Target, a head-tail adaptor protein from Alphaproteobacteria: MTSLLEGRLASIIGNALVKSKLPYTLIIPRTEATSERPPDLPTWETWEPEEETTEHEFLGFVDTYSDFLVGKGVVDADDVKIVLIQSEMPFRPLKSDVIKARGQTYTIIDISEDPAKATLEIRAKG

Starting binder: SEDEDEDWEDDERRRKASKLFSMLEEIHDLAWEYQELEKKTDDKGSDDDGPDDDDDDKEEKKLEDALKKLEEDLEEFEEFVEEISEED

This is the structural model for those sequences.
């Protein structure tokens, strides 16, 4: 048992975070076209596809950045840190996604990953 | 305004999350340190030109100590999780 870092660390951290009951459900909606452009429509003509939004569930929580980071201008005062548990992610968020949490909607500014790949840290703005 | 005391429950939850995240960052720092120590040991591995085992013992001890510290921090992390989960 010499390889604590062979994913065991990520599993321990993920399980503990879920057990803590601090994470809660966050929603990332994805909008997909449910109709296709008619094949006989000329490519230069505008077409408005039918769209359907699916709300995907993630597990995580919202935190704030320190006054130190805000004072240095690294983040804005109204930025939040959203931490997602990677083992509970249905897909990896993109910067074009939005995150809904407890009645608030956040836009994604930046995404970073911890070295153990247990969590995904998202800088967001509400 | 600063007089909204209904946010005390959210403040406590945020404080617990911040402490948990701080412990997690320390664990990640130790994991990086361990990885660097392990890489340093591997780089020395192929040119064994003699039985000089004083320095090798110290490097192996450092790696063992780093792993032990990491395991201790993981235990503290898990104990804190148990503590806050029992409050519900």
């Amino acid at each position: 048992m010499t390889s604590l870092l062979e994913g065991r660390l990520a599993s321990i951290i993920g399980n503990a975070l879920v057990k803590s009951k601090l994470p809660y459900t966050l929603i990332i909606p994805r909008t997909e076209a449910t109709s296709e452009r008619p094949p006989d429509l000329p490519t230069w003509e505008t077409w408005e596809p039918e769209e359907e939004t699916t709300e995907h569930e993630f597990l995580g929580f919202v935190d704030t950045y320190s006054d130190f980071l805000v004072g240095k201008g690294v983040v804005d005062a109204d930025d939040v840190k959203i931490v997602l548990i990677q083992s509970e992610m249905p897909f990896r968020p993109l910067k074009s996604d939005v995150i809904k949490a407890r009645g608030q909607t956040y836009t994604i500014i930046d995404i970073s990953e911890d070295p153990a790949k247990a969590t995904l840290e998202i800088r967001a703005k509400g | 305004s600063e007089d909204e005391d209904e946010d005390w429950e959210d403040d406590e939850r945020r404080r617990k999350a911040s402490k948990l995240f701080s412990m997690l960052e320390e664990i990640h720092d130790l994991a990086w340190e361990y990885q660097e120590l392990e890489k340093k040991t591997d780089d020395k591995g192929s040119d064994d030109d003699g039985p000089d085992d004083d320095d090798d013992d110290k490097e192996e001890k450092k790696l063992e100590d780093a792993l032990k510290k990491l395991e201790e921090d993981l235990e503290e992390f898990e104990e804190f999780v148990e503590e806050i989960s029992e409050e519900d």

The site on the target combines a largely nonpolar helical surface (L5, L9, I12, I13, A16, L17), strands carrying Y24, F61, D63, K81 and E121, and loops around L22 and P115. The binder meets it with two helices. All structures and outcomes here are computed, with each effect inferred by comparing predicted interfaces rather than measured. Each step edits the baseline, the best binder so far.

## Step 1: H28K/L74I

Binder H28 rests against target D114, and binder L74 against target L9. What do a lysine and an isoleucine do there?

The prediction is essentially unchanged, and the baseline stays. K28 adds a salt bridge to target E121, and I74 reaches target I12 as well as L9. An exposed salt bridge may barely repay the cost of shedding water.

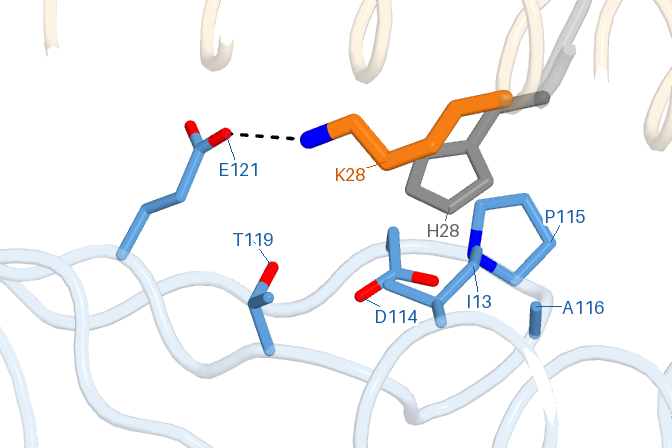
Binder edit H28K near target D114 and E121, with the old side chain gray, the new one orange and target residues blue. The close-ups each come from a single predicted structure, whose polar contacts are dashed; the discussion ignores those that don't recur across predictions.

## Step 2: F21L/L63W

Binder F21 lies against target K81 and V83, while L63 has no lasting target contact. How does this exchange of aromatic and aliphatic side chains fare?

It brings a predicted gain, and both edits are kept. L21 now meets target F61, and W63 makes no stable contact. Binder R13 gains a hydrogen bond to target P23's backbone and contact with Y24, while binder S85 bonds to target K19's backbone. The smaller leucine may let the helix settle differently, though neither edit is tested alone.

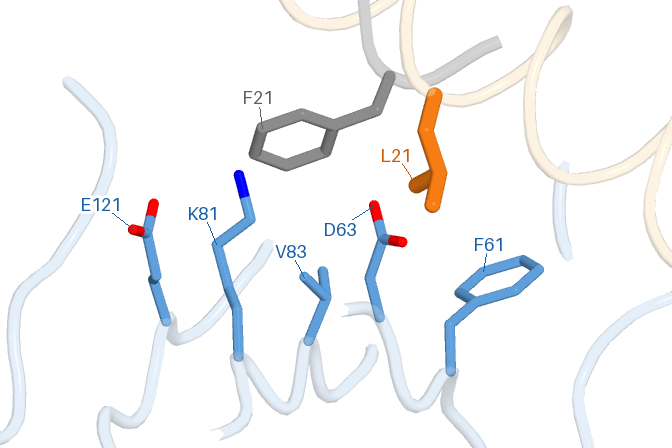
F21L with target F61, D63, K81 and V83.

## Step 3: E2P/W8Q/A31L/E78V

Binder E2 and W8 make no stable target contact, A31 grazes target L9, and E78 leans on target I12. What follows from changing all four?

Another predicted gain puts all four into the baseline. L31 reaches target L9, P115 and A116, V78 only brushes target I12, and P2 and Q8 remain unengaged. Leucine plausibly fills a nonpolar gap that alanine leaves open, but the credit belongs to the group.

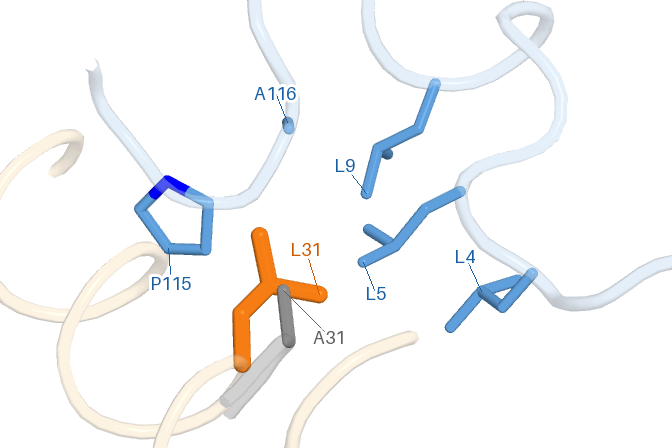
A31L among target L9, P115 and A116.

## Step 4: K16M/W32D/Q35V/V81F

Binder K16 touches target L22, W32 covers target P115, Q35 grazes that proline, and V81 sits against target A16, K19 and S20. How does the interface respond?

The predicted loss is large, with no reliable binding arrangement, so the edits are dropped. Phenylalanine may crowd the target helix, and aspartate is a poor cover for a proline ring, but the cause cannot be singled out.

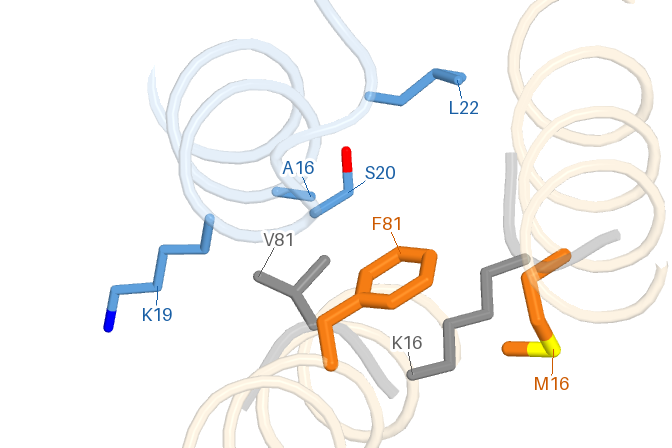
V81F and K16M with target A16, K19, S20 and L22.

## Step 5: R13M/I27F/W32F/F77I

Binder R13 hydrogen-bonds to the backbone of target L22 and P23. Binder I27 grazes target I13, W32 covers target P115, and F77 spans target I13, A16 and L17. What happens with four nonpolar replacements?

A large predicted loss leaves the baseline standing, and the binder cannot be placed with confidence. Methionine lacks arginine's hydrogen-bond donors, which may matter, though the three size changes could also disturb the fit.

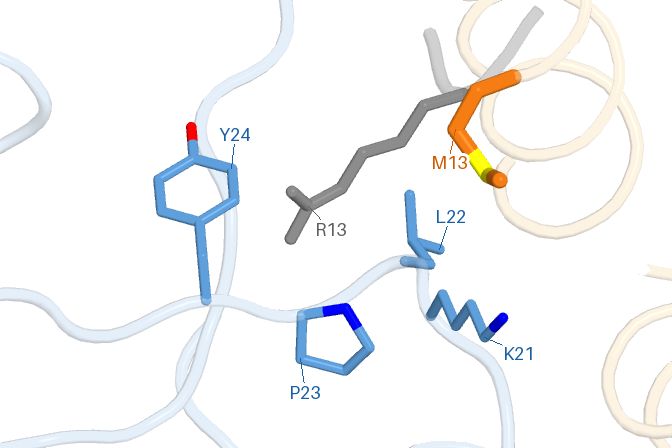
R13M beside target K21, L22, P23 and Y24.

## Step 6: E25D/L74G

Binder E25 just reaches target K81, and L74 contacts target L9 and I12. What does shortening both do?

No dependable complex emerges, a large predicted loss, and neither edit is kept. Glycine removes nonpolar contact and tends to destabilize helices, making it the likelier cause, although aspartate's shorter reach could contribute.

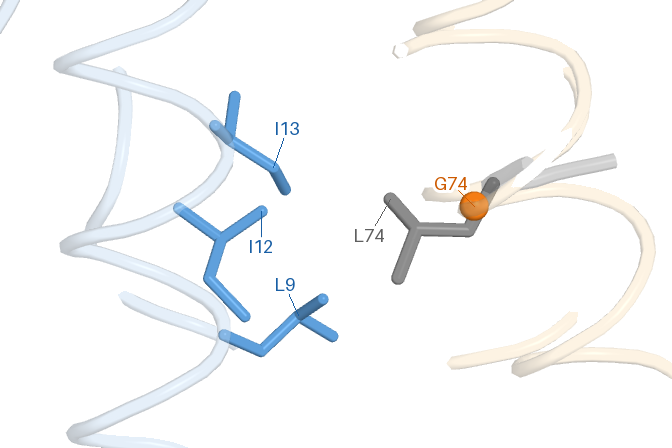
L74G facing target L9, I12 and I13.

## Step 7: L20Y/W32I

Binder L20 nestles against target L17, and W32 against target P115. What if the aromatic ring moves from position 32 to position 20?

The pair is discarded after a large predicted loss, with the binder's placement uncertain. Tyrosine may be too bulky and polar beside target L17, or isoleucine may cover the proline poorly.

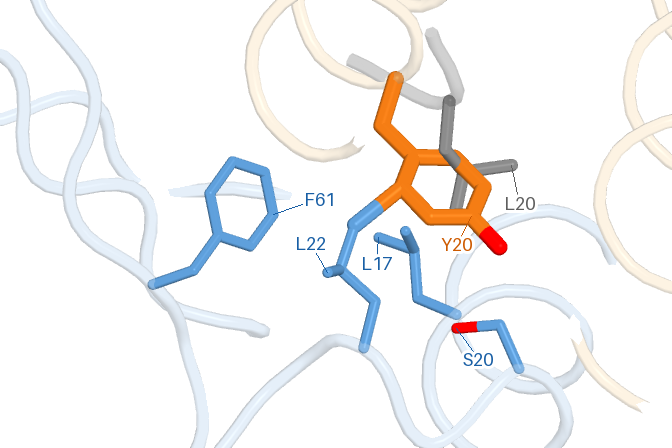
L20Y near target L17, L22 and F61.

## Step 8: A17E/Q35R/E82R/I84Y

Binder A17 contacts target L22 and F61. Binder Q35 lightly touches target P115, E82 target K19, and I84 target S20 and L22. How do these longer side chains fare?

They give a large predicted loss and are set aside. E17 forms a salt bridge with target R102 and R35 meets target P115, but R82 and Y84 make no lasting contact. Binder H28 gains hydrogen bonds, while R13 loses target P23 and Y24, and binder L24 loses target I13. The new polar contacts apparently fail to compensate for the disturbed fit.

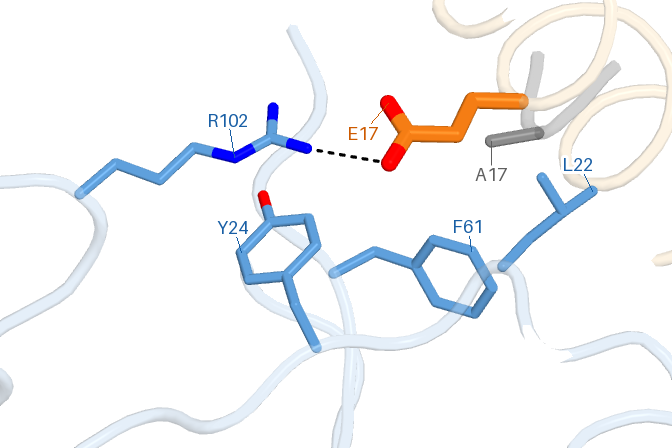
A17E with target Y24, F61 and R102.

## Step 9: R13L/H28R

Binder R13 bonds to the backbone of target L22 and P23, and H28 lies against target D114 and P115. What comes of removing one arginine and adding another?

The result is a large predicted loss with no trustworthy docked structure, and the baseline holds. Leucine, like methionine, cannot make side-chain hydrogen bonds, which casts suspicion on position 13.

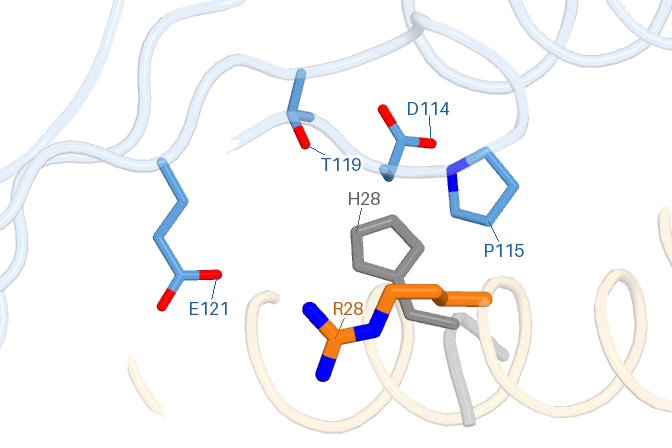
H28R near target D114, P115 and E121.

## Step 10: H28R/Q35R

Binder H28 again starts against target D114 and P115, with Q35 at that proline's edge. What do two arginines do?

There is no appreciable predicted change, so neither is adopted. R28 forms a salt bridge with target E121, R35 still only skims target P115, and binder R13 trades target P23 and Y24 for target K21's backbone. Since H28R is tolerated here, R13L probably drives the loss in step 9.

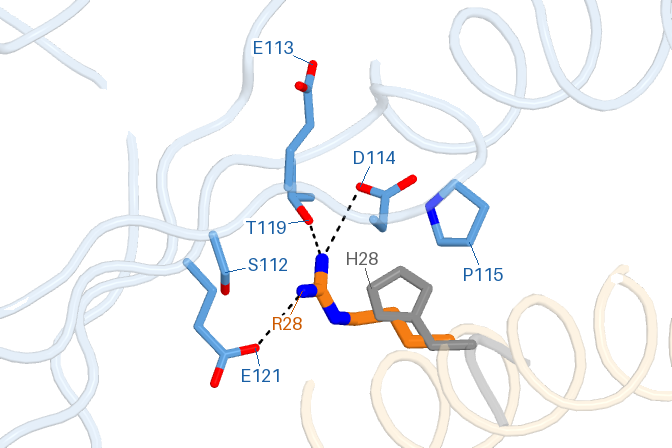
H28R with target D114, T119 and E121.

## Step 11: L70I/S85V

Binder L70 has no stable target contact, while S85 hydrogen-bonds to target K19's backbone. What do two branched nonpolar residues bring?

Both join the baseline with a predicted gain. V85 rests against target K19, and I70 remains off the interface. Binder W63 picks up target M1, while L31 loses target A116. Contact with lysine's nonpolar stem may be worth more than the lost hydrogen bond, though I70 could act indirectly.

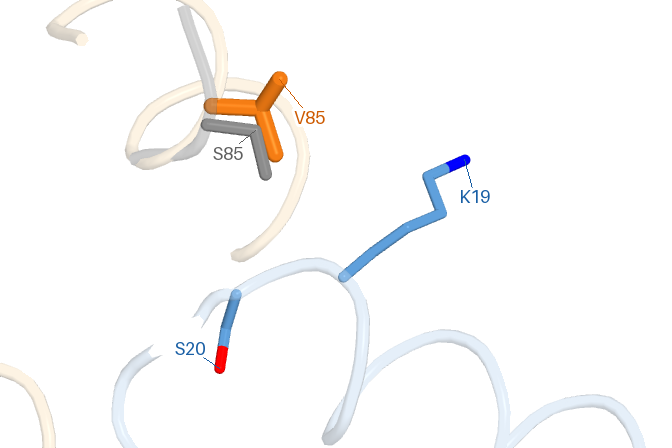
S85V beside target K19 and S20.

## Step 12: R13L/V81N

Binder R13 holds the backbone of target L22 and P23, and V81 contacts target A16 and S20. What if the first turns nonpolar and the second polar?

The modelled complex becomes unreliable, a large predicted loss, and both edits are dropped. Asparagine may suit target A16 poorly, but R13L already appears in a large loss, so this says little about position 81.

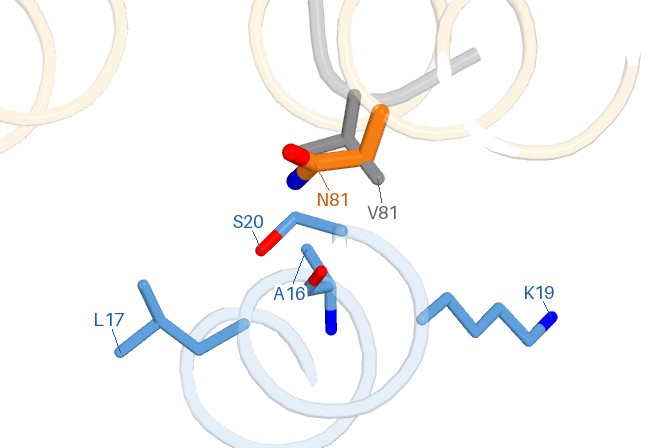
V81N against target A16, K19 and S20.

## Step 13: K16Q/V78I

Binder K16 touches target L22, and V78 brushes target I12. What do these modest substitutions do?

A predicted loss keeps them out of the baseline. Q16 retains target L22 and I78 sits more fully against target I12, yet binder R13 loses its bonds to target L22 and P23 and its contact with Y24. Losing that grip without a replacement may explain the result.

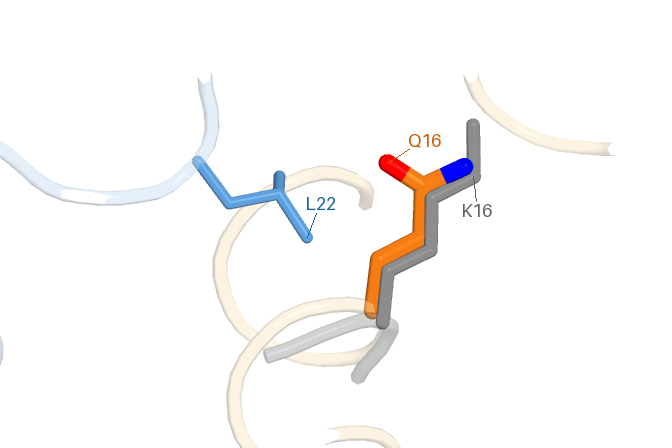
K16Q beside target L22.

## Step 14: A17R/E64A

Binder A17 contacts target F61, and E64 has no lasting target contact. How does lengthening one and trimming the other work out?

This pair earns a predicted gain and becomes the baseline. R17 hydrogen-bonds to target L22's backbone and to Y24, and lies against target Y24 and F61. Binder R13 gives up its hold on that region, so R17 appears to take over, offering both hydrogen-bond donors and a flat group suited to aromatic rings. A64 stays unengaged, and its share is unknown.

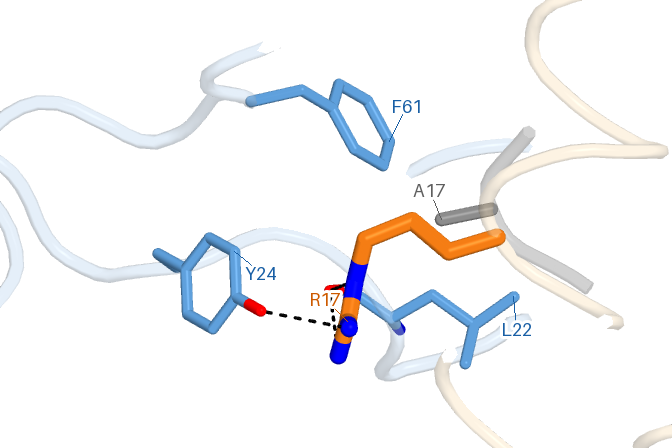
A17R among target L22, Y24 and F61.

## Step 15: R17K/W32R/Y34F/E38Q

Binder R17 engages target L22, Y24 and F61, W32 covers target P115, Y34 contacts target M1, and E38 grazes that methionine. What follows from replacing all four?

The baseline stays, as the set gives a predicted loss. K17 keeps target F61 but leaves L22 and Y24 for target V62's backbone and a salt bridge with D63. R32 still meets target P115, F34 shifts to target L5, and Q38 skims target M1 and T2. Charge alone may not replace arginine's bonding pattern, though the other edits could contribute.

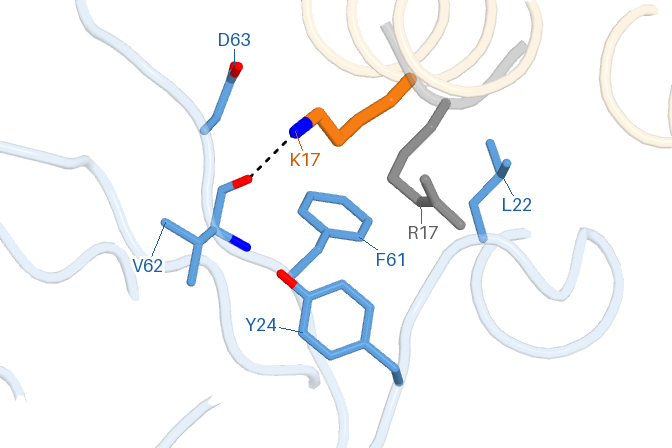
R17K with target Y24, F61, V62 and D63.

## Step 16: L74V/F77L

Binder L74 contacts target I12 and I13, while F77 spans target I13, A16 and L17. What happens when both shrink?

The predicted outcome is about level, and the edits are not kept. V74 touches target L9, I12 and I13, whereas L77 only grazes target A16. New contacts from binder L20 to target F61, H28 to target T119 and L31 to target A116 may offset the thinner packing.

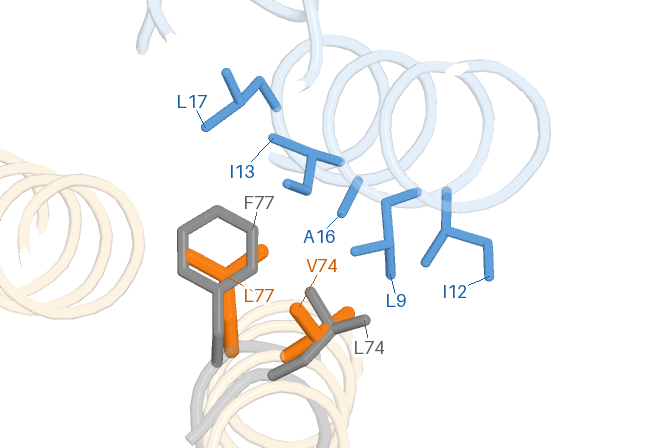
L74V and F77L along target L9, I12, I13, A16 and L17.

## What the predictions favor

The best design comes from step 14 and carries E2P/W8Q/A17R/F21L/A31L/L63W/E64A/L70I/E78V/S85V. Its interface is confidently modelled, with a large predicted gain over the start.

Final binder: SPDEDEDQEDDERRRKRSKLLSMLEEIHDLLWEYQELEKKTDDKGSDDDGPDDDDDDKEEKKWADALKKIEEDLEEFVEFVEEIVEED

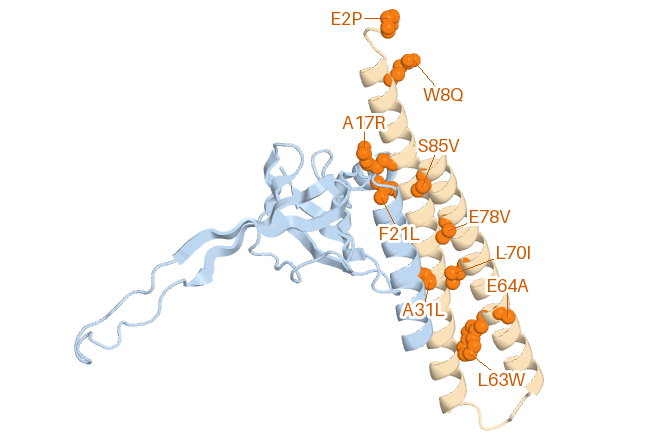
The final complex, with the target pale blue, the binder pale orange and changed side chains as orange spheres.

The predictions favor nonpolar side chains along the target's helical surface, supplied by binder L20, L24, L74, F77, V81 and V85. Position 74 tolerates isoleucine or valine, and leucine at 77 is tolerated alongside that valine. Binder L21 meets target F61, while L31 and W32 cover target P115. Every set replacing W32 gives a predicted loss, though none isolates it.

Around target K21 to Y24, the predictions favor arginines at binder positions 13 and 17, hydrogen-bonding to the backbone, with R17 also lying against the aromatic rings. At binder position 28, histidine suffices, and lysine or arginine salt bridges to target E121 bring no evident benefit.

With the caution that every edit comes in a group, the predictions argue against nonpolar residues at binder position 13, glutamate or lysine at 17, glycine at 74, and bulky rings at 20 or 81.